Design review of a nanobody against an Actinidia eriantha pentatricopeptide repeat protein

The starting design was a 112-residue nanobody (VHH) modelled against a helical surface of pentatricopeptide repeat-containing protein At5g27270-like isoform X1, from Actinidia eriantha. Nothing here was measured: every structure and outcome is a prediction.

Target sequence, possibly a single domain of the protein: MLQAGKLRDAANIYECMLSSGVLPSFQTYSIVISVYGQGRNLNKAVEIFNMARSTGVSLDEKAYSNLICCYGKDGKGHEASHMFGKMQEEGMKPGKVSYNIMLNVYATAGLYGEATELFLSHGER

Starting nanobody: EVQLVESGGGLVQAGGSLRLSCVASGIIISRSSMAWYRQPPGNERDWVATIFRERPDYADSVKGRFTVSRDNAKNTLYLQMNSLEPEDTATYYCWDYIRFIWGQGTLVTVSS

Predicted structure:
Amino acid sequence: MLQAGKLRDAANIYECMLSSGVLPSFQTYSIVISVYGQGRNLNKAVEIFNMARSTGVSLDEKAYSNLICCYGKDGKGHEASHMFGKMQEEGMKPGKVSYNIMLNVYATAGLYGEATELFLSHGER
Amino acid sequence: EVQLVESGGGLVQAGGSLRLSCVASGIIISRSSMAWYRQPPGNERDWVATIFRERPDYADSVKGRFTVSRDNAKNTLYLQMNSLEPEDTATYYCWDYIRFIWGQGTLVTVSS
């Protein structure tokens, strides 16, 4: 069962923290990015992602993966690919789940050549 | 290891042309989906153009003005930029969709 109400409450708390001048933790940023990403509000998720980075907060693979998935559902496969690269630049080593997310993103965005090549270079091993 | 090295950037007047190059090593560019991205000063990186085999695709803002191509013998990706405008000012990066890498970029400045 999805706990949408608890996720929405986290987003409300985040907005309240910002209006009060309280800086969110990296866990709060990660949760809120996930909430807006799952809610298909890409613009807000990106805004929060950029704010977290500007404050020096290190985000985790889950936050990146949720944002990547959100880009993919919006048909923005090129942007999703770039975001995956940003995750690697942050020093993260993407796992199998993250690669499978990119596979689906490429296929859904109509980037079939990219999906096939990614599968052949990564999925066989 | 895979390396992408962008070059050919510089200062150019509005209406001018410039050709960027991206030399790849450690991959066979003819079998890869490759792209150009650009990062305007103070902004996010934006997708510009993609080429897969011989099928290019372009962002709306550059259609008709930019042409992506490659030379498989030299393992090099090109971006021909014509009718340049000040808003094309950015650092340009080539991108490998499978290995998720880019080089250090090449700066293009378009003055009015």

Numbering runs sequentially along each chain, without an antibody scheme. The nanobody's CDR3 lay across the site, with W95 on target S81 and G85, Y97 on target H78, S81, Y106 and E114, I98 on target E114, E117 and L118, and F100 on target F84, M102 and L118. In CDR1, S33 hydrogen-bonded to target E114, and in CDR2, F52 rested on target G113. Framework residues Y37, R45, W47 and W102 together covered target H78, H82 and E89.

A script chose the mutations, which were all in the nanobody. Each candidate was compared with the parent, meaning the best design up to that point.

Candidate 1. From what the model says, S32A + F52Y likely had little effect on binding. In CDR1, S32 had only grazed target E117, and alanine made no lasting contact. Y52 rested on target G113 as phenylalanine had, its hydroxyl finding no partner, while binder T50 lost its packing on target H78. The starting design remained the parent.

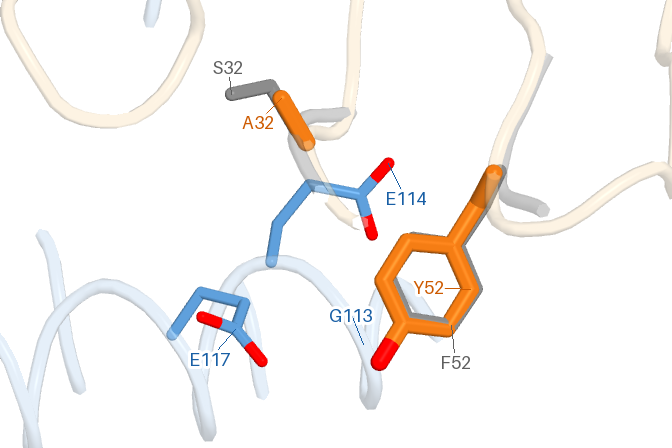
F52Y + S32A near target G113, E114 and E117, with old side chains in gray, new ones in orange and target residues in blue. Only one of the repeated predictions is pictured each time, with dashes for its possible hydrogen bonds; the text counts only contacts that most of the models share.

Candidate 2. With S33G + F100E engineered in, the target was predicted to find the nanobody a looser partner. The model could not place this candidate reliably. Glycine removed the hydroxyl available to target E114, and glutamate would have brought a charge among target F84, M102 and L118. Either could have been responsible, and neither was kept.

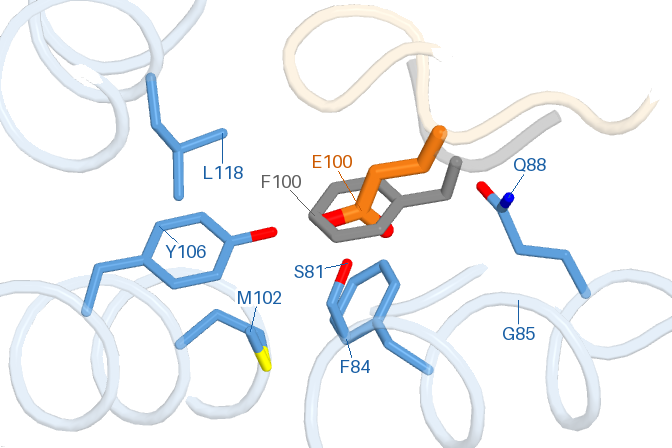
F100E overlaid on the parent's pose, with target F84, M102, Y106 and L118.

Candidate 3. Our model suggested that W95Y + I98K enhanced recognition of the target. Y95 hydrogen-bonded to both the side chain and backbone of target S81, though it gave up tryptophan's packing on target G85. K98 left target E114 and L118 to lie along E117 and S121. Binder R99 gained a backbone hydrogen bond to target Q88 and F100 reached target Y106, while T50 and Y97 lost packing on target H78. The gain could not be assigned to either mutation, and both entered the new parent.

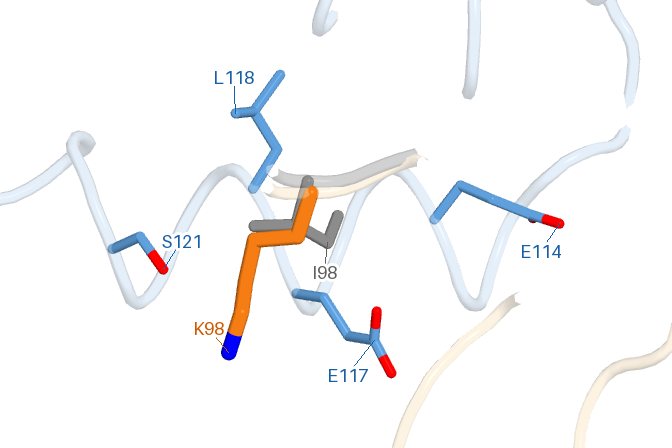
I98K with target E114, E117, L118 and S121.

Candidate 4. With T50S + Y95R in place, the target was predicted to be engaged far worse than by the parent, and no dependable pose emerged. T50 in CDR2 had been only marginally in contact. The likelier cause was therefore the exchange of the Y95 ring, bonded to target S81, for a flexible, charged chain. The pair was discarded.

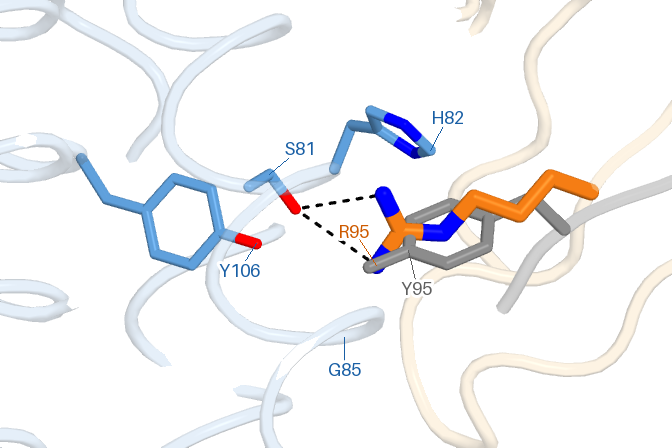
Y95R with target S81, H82, G85 and Y106.

Candidate 5. Relative to the parent, S33V + K98R made the nanobody a far poorer binder in the prediction, with no trustworthy pose. Valine could not reproduce the hydrogen bond from S33 to target E114. Arginine kept lysine's charge but may have been too bulky beside target E117 and S121. The effects were not separable, and the parent stood.

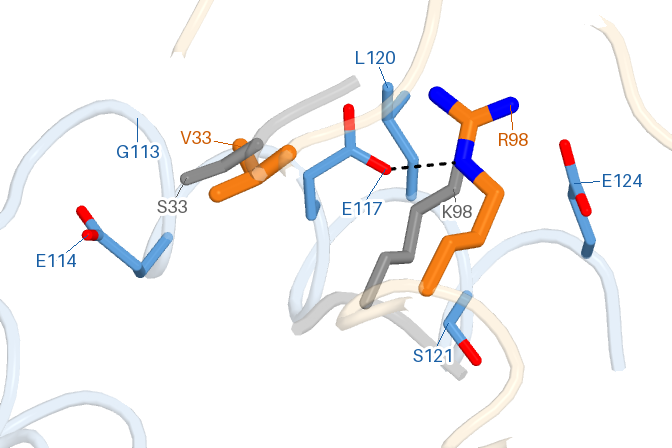
K98R + S33V with target G113, E114, E117 and S121.

Candidate 6. The model indicated that S32N + F100G likely diminished binding severely, and it settled on no pose. S32 was peripheral, whereas F100 had nestled among target F84, Y99, M102, Y106 and L118. Glycine would have left that hydrophobic pocket empty, which seemed the more plausible cause. Neither mutation was retained.

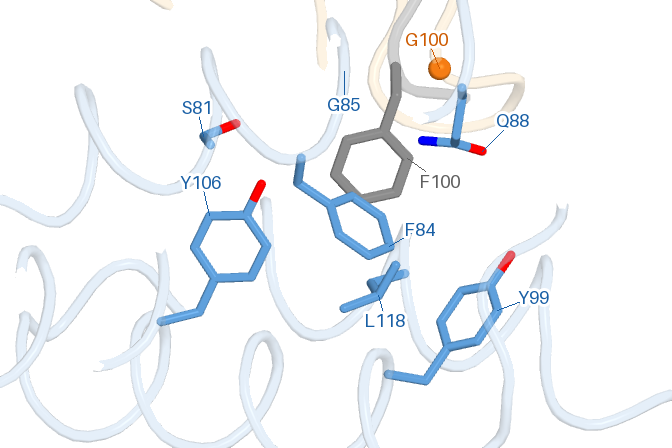
F100G with target F84, Y99, Y106 and L118.

Candidate 7. Once S33E + D57S was built in, the target was expected to find the nanobody a much looser partner. Its placement was uncertain. D57 in CDR2 had made no persistent contact, but S33 had bonded to target E114 and, through its backbone, to target E117. A glutamate there would probably have been repelled by both. The parent was unchanged.

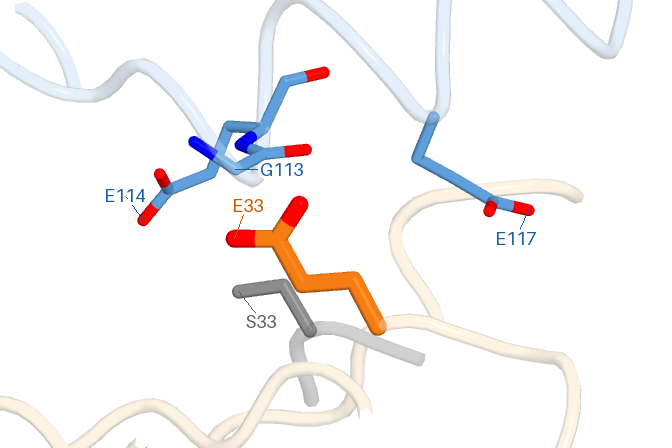
S33E with target G113, E114 and E117.

Candidate 8. Our model suggested that S33Y + F100W greatly hindered recognition, leaving no credible pose. Both mutations enlarged a contact residue. Tyrosine may have crowded target E114 where serine had fitted, and tryptophan may have overfilled the pocket around target M102 and L118. Both were dropped.

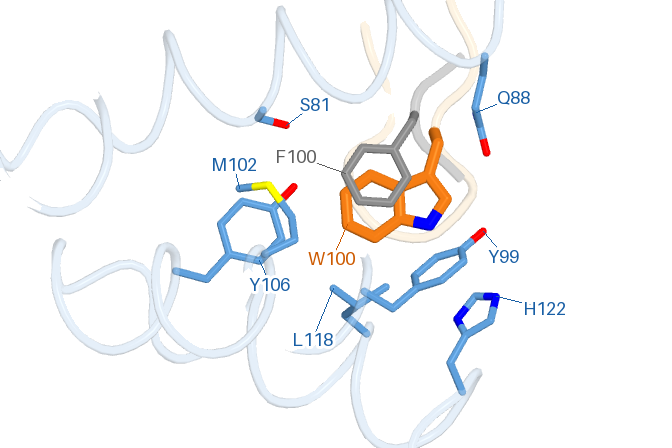
F100W overlaid on the parent's pose, with target Y99, M102, Y106 and L118.

Candidate 9. With Y97L + F100L in place, predicted engagement of the target was far worse than the parent's, and the complex could not be modelled with confidence. L97 lacked the hydroxyl for the hydrogen bond to target H78, and L100 offered the pocket a smaller, nonaromatic side chain. Their shares of the loss were unknown, and the parent stayed.

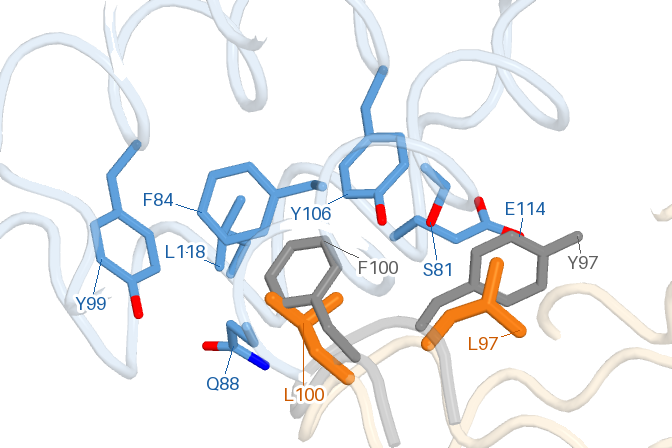
F100L + Y97L overlaid on the parent's pose, with target S81, F84, Y106, E114 and L118.

Candidate 10. Relative to the parent, F52Y + Y97N made the nanobody a better predicted binder. N97 traded the hydrogen bond to target H78 for one to target S81 and kept the backbone bond to target Y106, suggesting that a small amide suited this spot. Y52 now packed on and hydrogen-bonded to target E117. Binder K98 formed a salt bridge with that glutamate, and Y95 and W102 settled onto target G85, while S33 lost its bond to target E117 and K98 left target S121. F52Y had done little in candidate 1, which hinted at Y97N, but the background differed. Both were carried forward.

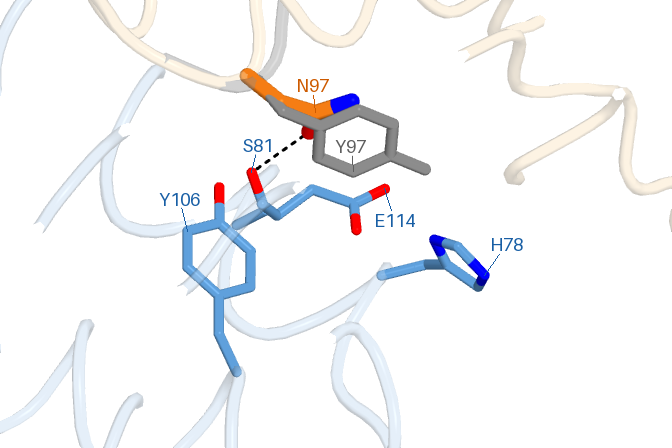
Y97N with target H78, S81, Y106 and E114.

Candidate 11. According to the model, F100L likely diminished binding sharply, and no reliable pose remained. As a lone mutation, it showed that hydrophobicity was not enough here. Leucine presumably could not match the ring's reach across target F84, Y99, M102, Y106 and L118. The parent kept F100.

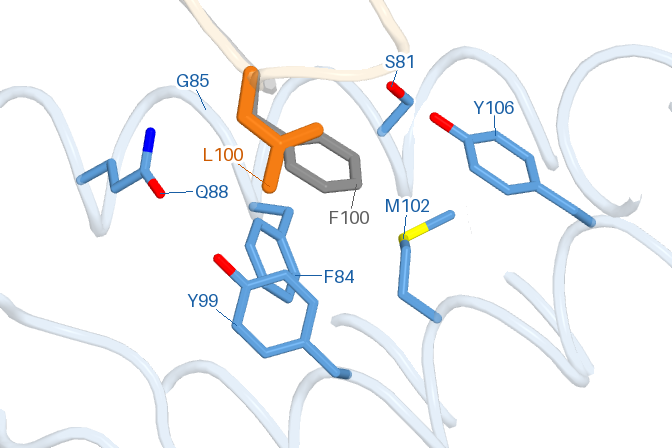
F100L overlaid on the parent's pose, with target F84, Y99, M102 and Y106.

Candidate 12. With Y52F + N97D introduced, the target was predicted to find the nanobody a far looser partner. There was no convincing pose. F52 lacked the hydroxyl that had bonded to target E117. D97 kept asparagine's shape but replaced its hydrogen-bond donor with a negative charge next to target E114, a plausible source of repulsion. The pair was not adopted.

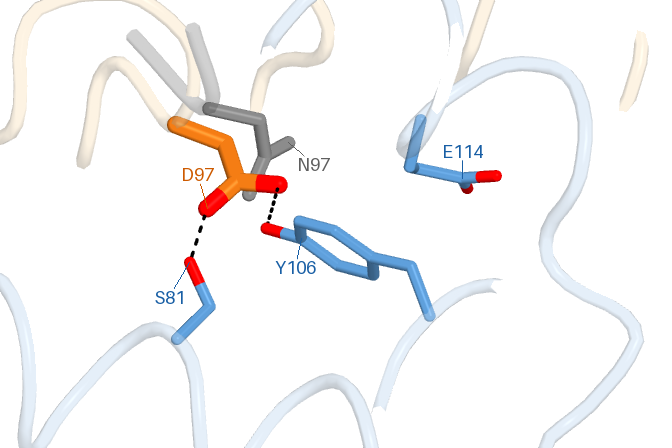
N97D with target S81, Y106 and E114.

Candidate 13. Our model suggested that Y95F + N97D strongly hindered recognition, again without a dependable pose. Both mutations altered groups that had hydrogen-bonded to target S81. D97 was shared with candidate 12, which strengthened the suspicion against it but left the cost of losing the Y95 hydroxyl unresolved. The parent was retained.

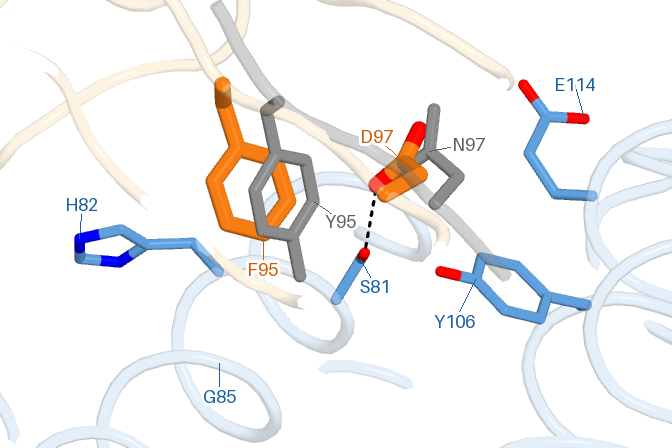
N97D + Y95F with target S81, G85, Y106 and E114.

Candidate 14. With K98I in place, the target was engaged better than by the parent, as modelled. Restoring isoleucine sacrificed the salt bridge to target E117 but gave packing on both target E114 and E117. Binder N97 lost its packing on target E114, and E44 its packing on target H82. Covering the glutamates' carbon stems was apparently worth more than an exposed charge pair. The result also hinted that W95Y had driven the gain in candidate 3. This became the parent.

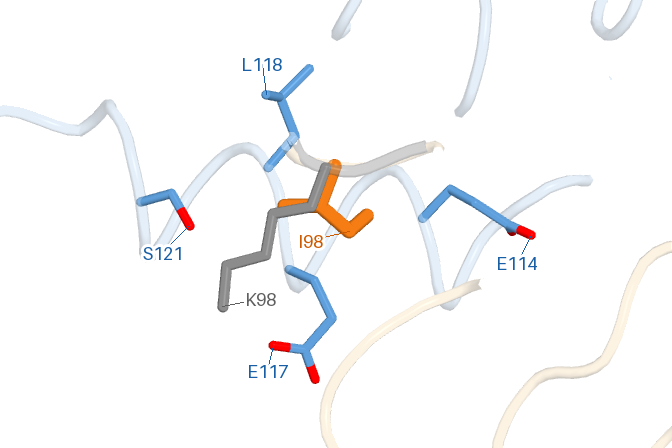
K98I with target E114, E117, L118 and S121.

Candidate 15. Relative to the parent, Y52F + R99K left the nanobody a roughly equivalent binder in the model. F52 still rested on target G113 but lost both packing and hydrogen bonding to target E117. K99 preserved the backbone bond to target Q88. The Y52 hydroxyl thus looked dispensable, pointing further toward N97D as the problem in candidate 12. The parent stayed.

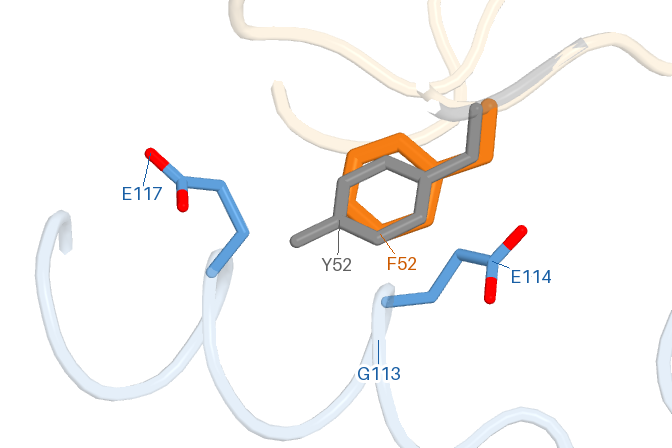
Y52F with target G113, E114 and E117.

Candidate 16. From what the model says, R99K likely had no appreciable effect on binding. This CDR3 position bonded to target Q88 through its backbone, which lysine supplied as well as arginine. The result also made it unlikely that R99K had masked a loss in candidate 15. R99 was kept.

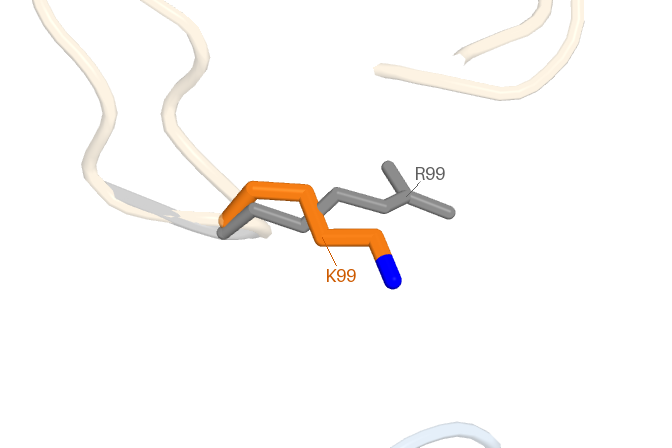
R99K, with no target residue near enough to be drawn.

Candidate 17. Given R31Q + S33T, the target was expected to find the nanobody a looser partner. CDR1 position 31 only brushed target E117 before and after. T33 packed on target E114 but lost serine's hydrogen bond, and binder Y52 lost its bond to target E117. New contacts, including a salt bridge from binder R53 to target E117, did not compensate. Threonine's methyl may have misaligned the hydroxyl, although removing a positive charge near the glutamates could also have contributed. Neither mutation was kept.

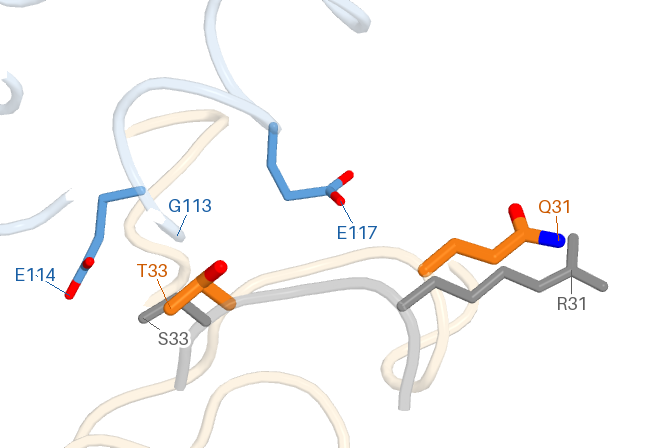
S33T + R31Q with target G113, E114 and E117.

Candidate 18. Our model suggested that P56I + Y95W hindered recognition. CDR2 position 56 stayed clear of the target. W95 retained a hydrogen bond to target S81 but lost the backbone bond and packing there. Binder R99 lost its bond to target Q88 and W102 came off target G85, while new contacts formed with target H78, E89 and E114. This fitted a preference for tyrosine at 95, though losing the proline might also have altered CDR2. The parent stood.

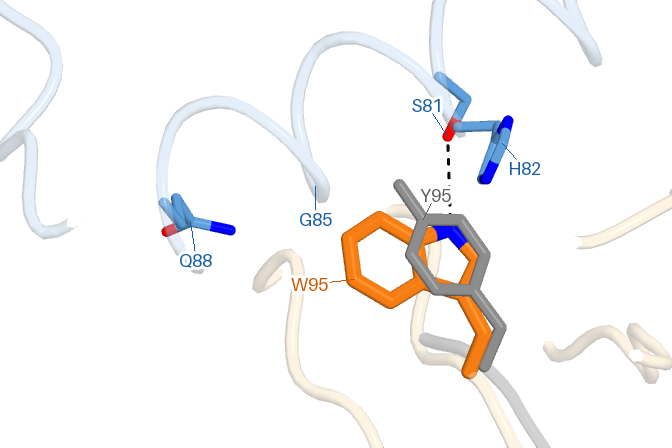
Y95W with target S81, H82, G85 and Q88.

The best design overall was candidate 14, which differed from the start by F52Y + W95Y + Y97N. It was predicted to bind far better than the starting design, with moderate confidence in the modelled interface.

Final nanobody: EVQLVESGGGLVQAGGSLRLSCVASGIIISRSSMAWYRQPPGNERDWVATIYRERPDYADSVKGRFTVSRDNAKNTLYLQMNSLEPEDTATYYCYDNIRFIWGQGTLVTVSS

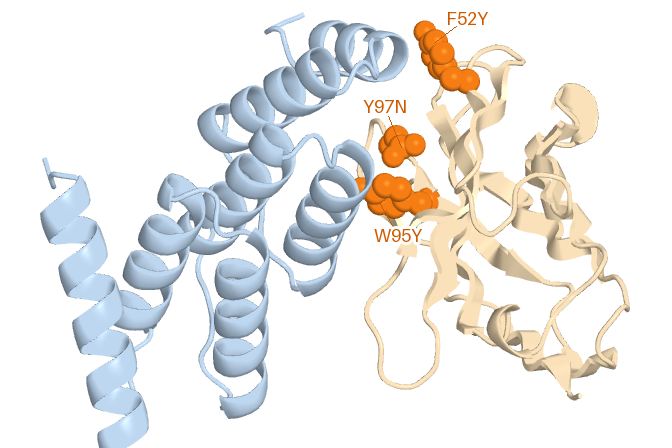
The final complex, with the target in pale blue, the nanobody in pale orange and side chains that differ from the start as orange spheres.

The predictions favored an interface centered on CDR3. Binder position 100 was best served by phenylalanine in the pocket of target F84, Y99, M102, Y106 and L118, where even leucine alone was very costly. Target S81 was best met by neutral hydrogen-bonding side chains, tyrosine at binder 95 and asparagine at 97, although neither was tested alone. Around target E114 and E117, the model preferred isoleucine over lysine at binder 98, and a small serine at 33, where every replacement came in a pair that fared worse.

Binder position 52 accepted phenylalanine or tyrosine, and 99 accepted arginine or lysine. Framework residues Y37, E44, R45, W47 and W102 held target H78, H82, G85, K86 and E89 in the final model but were never varied. The predictions argued against shrinking F100 and, less directly, against enlarging or charging it, adding bulk at binder 33, putting arginine at 95, or placing an acid at 33 or 97 beside the target's glutamates.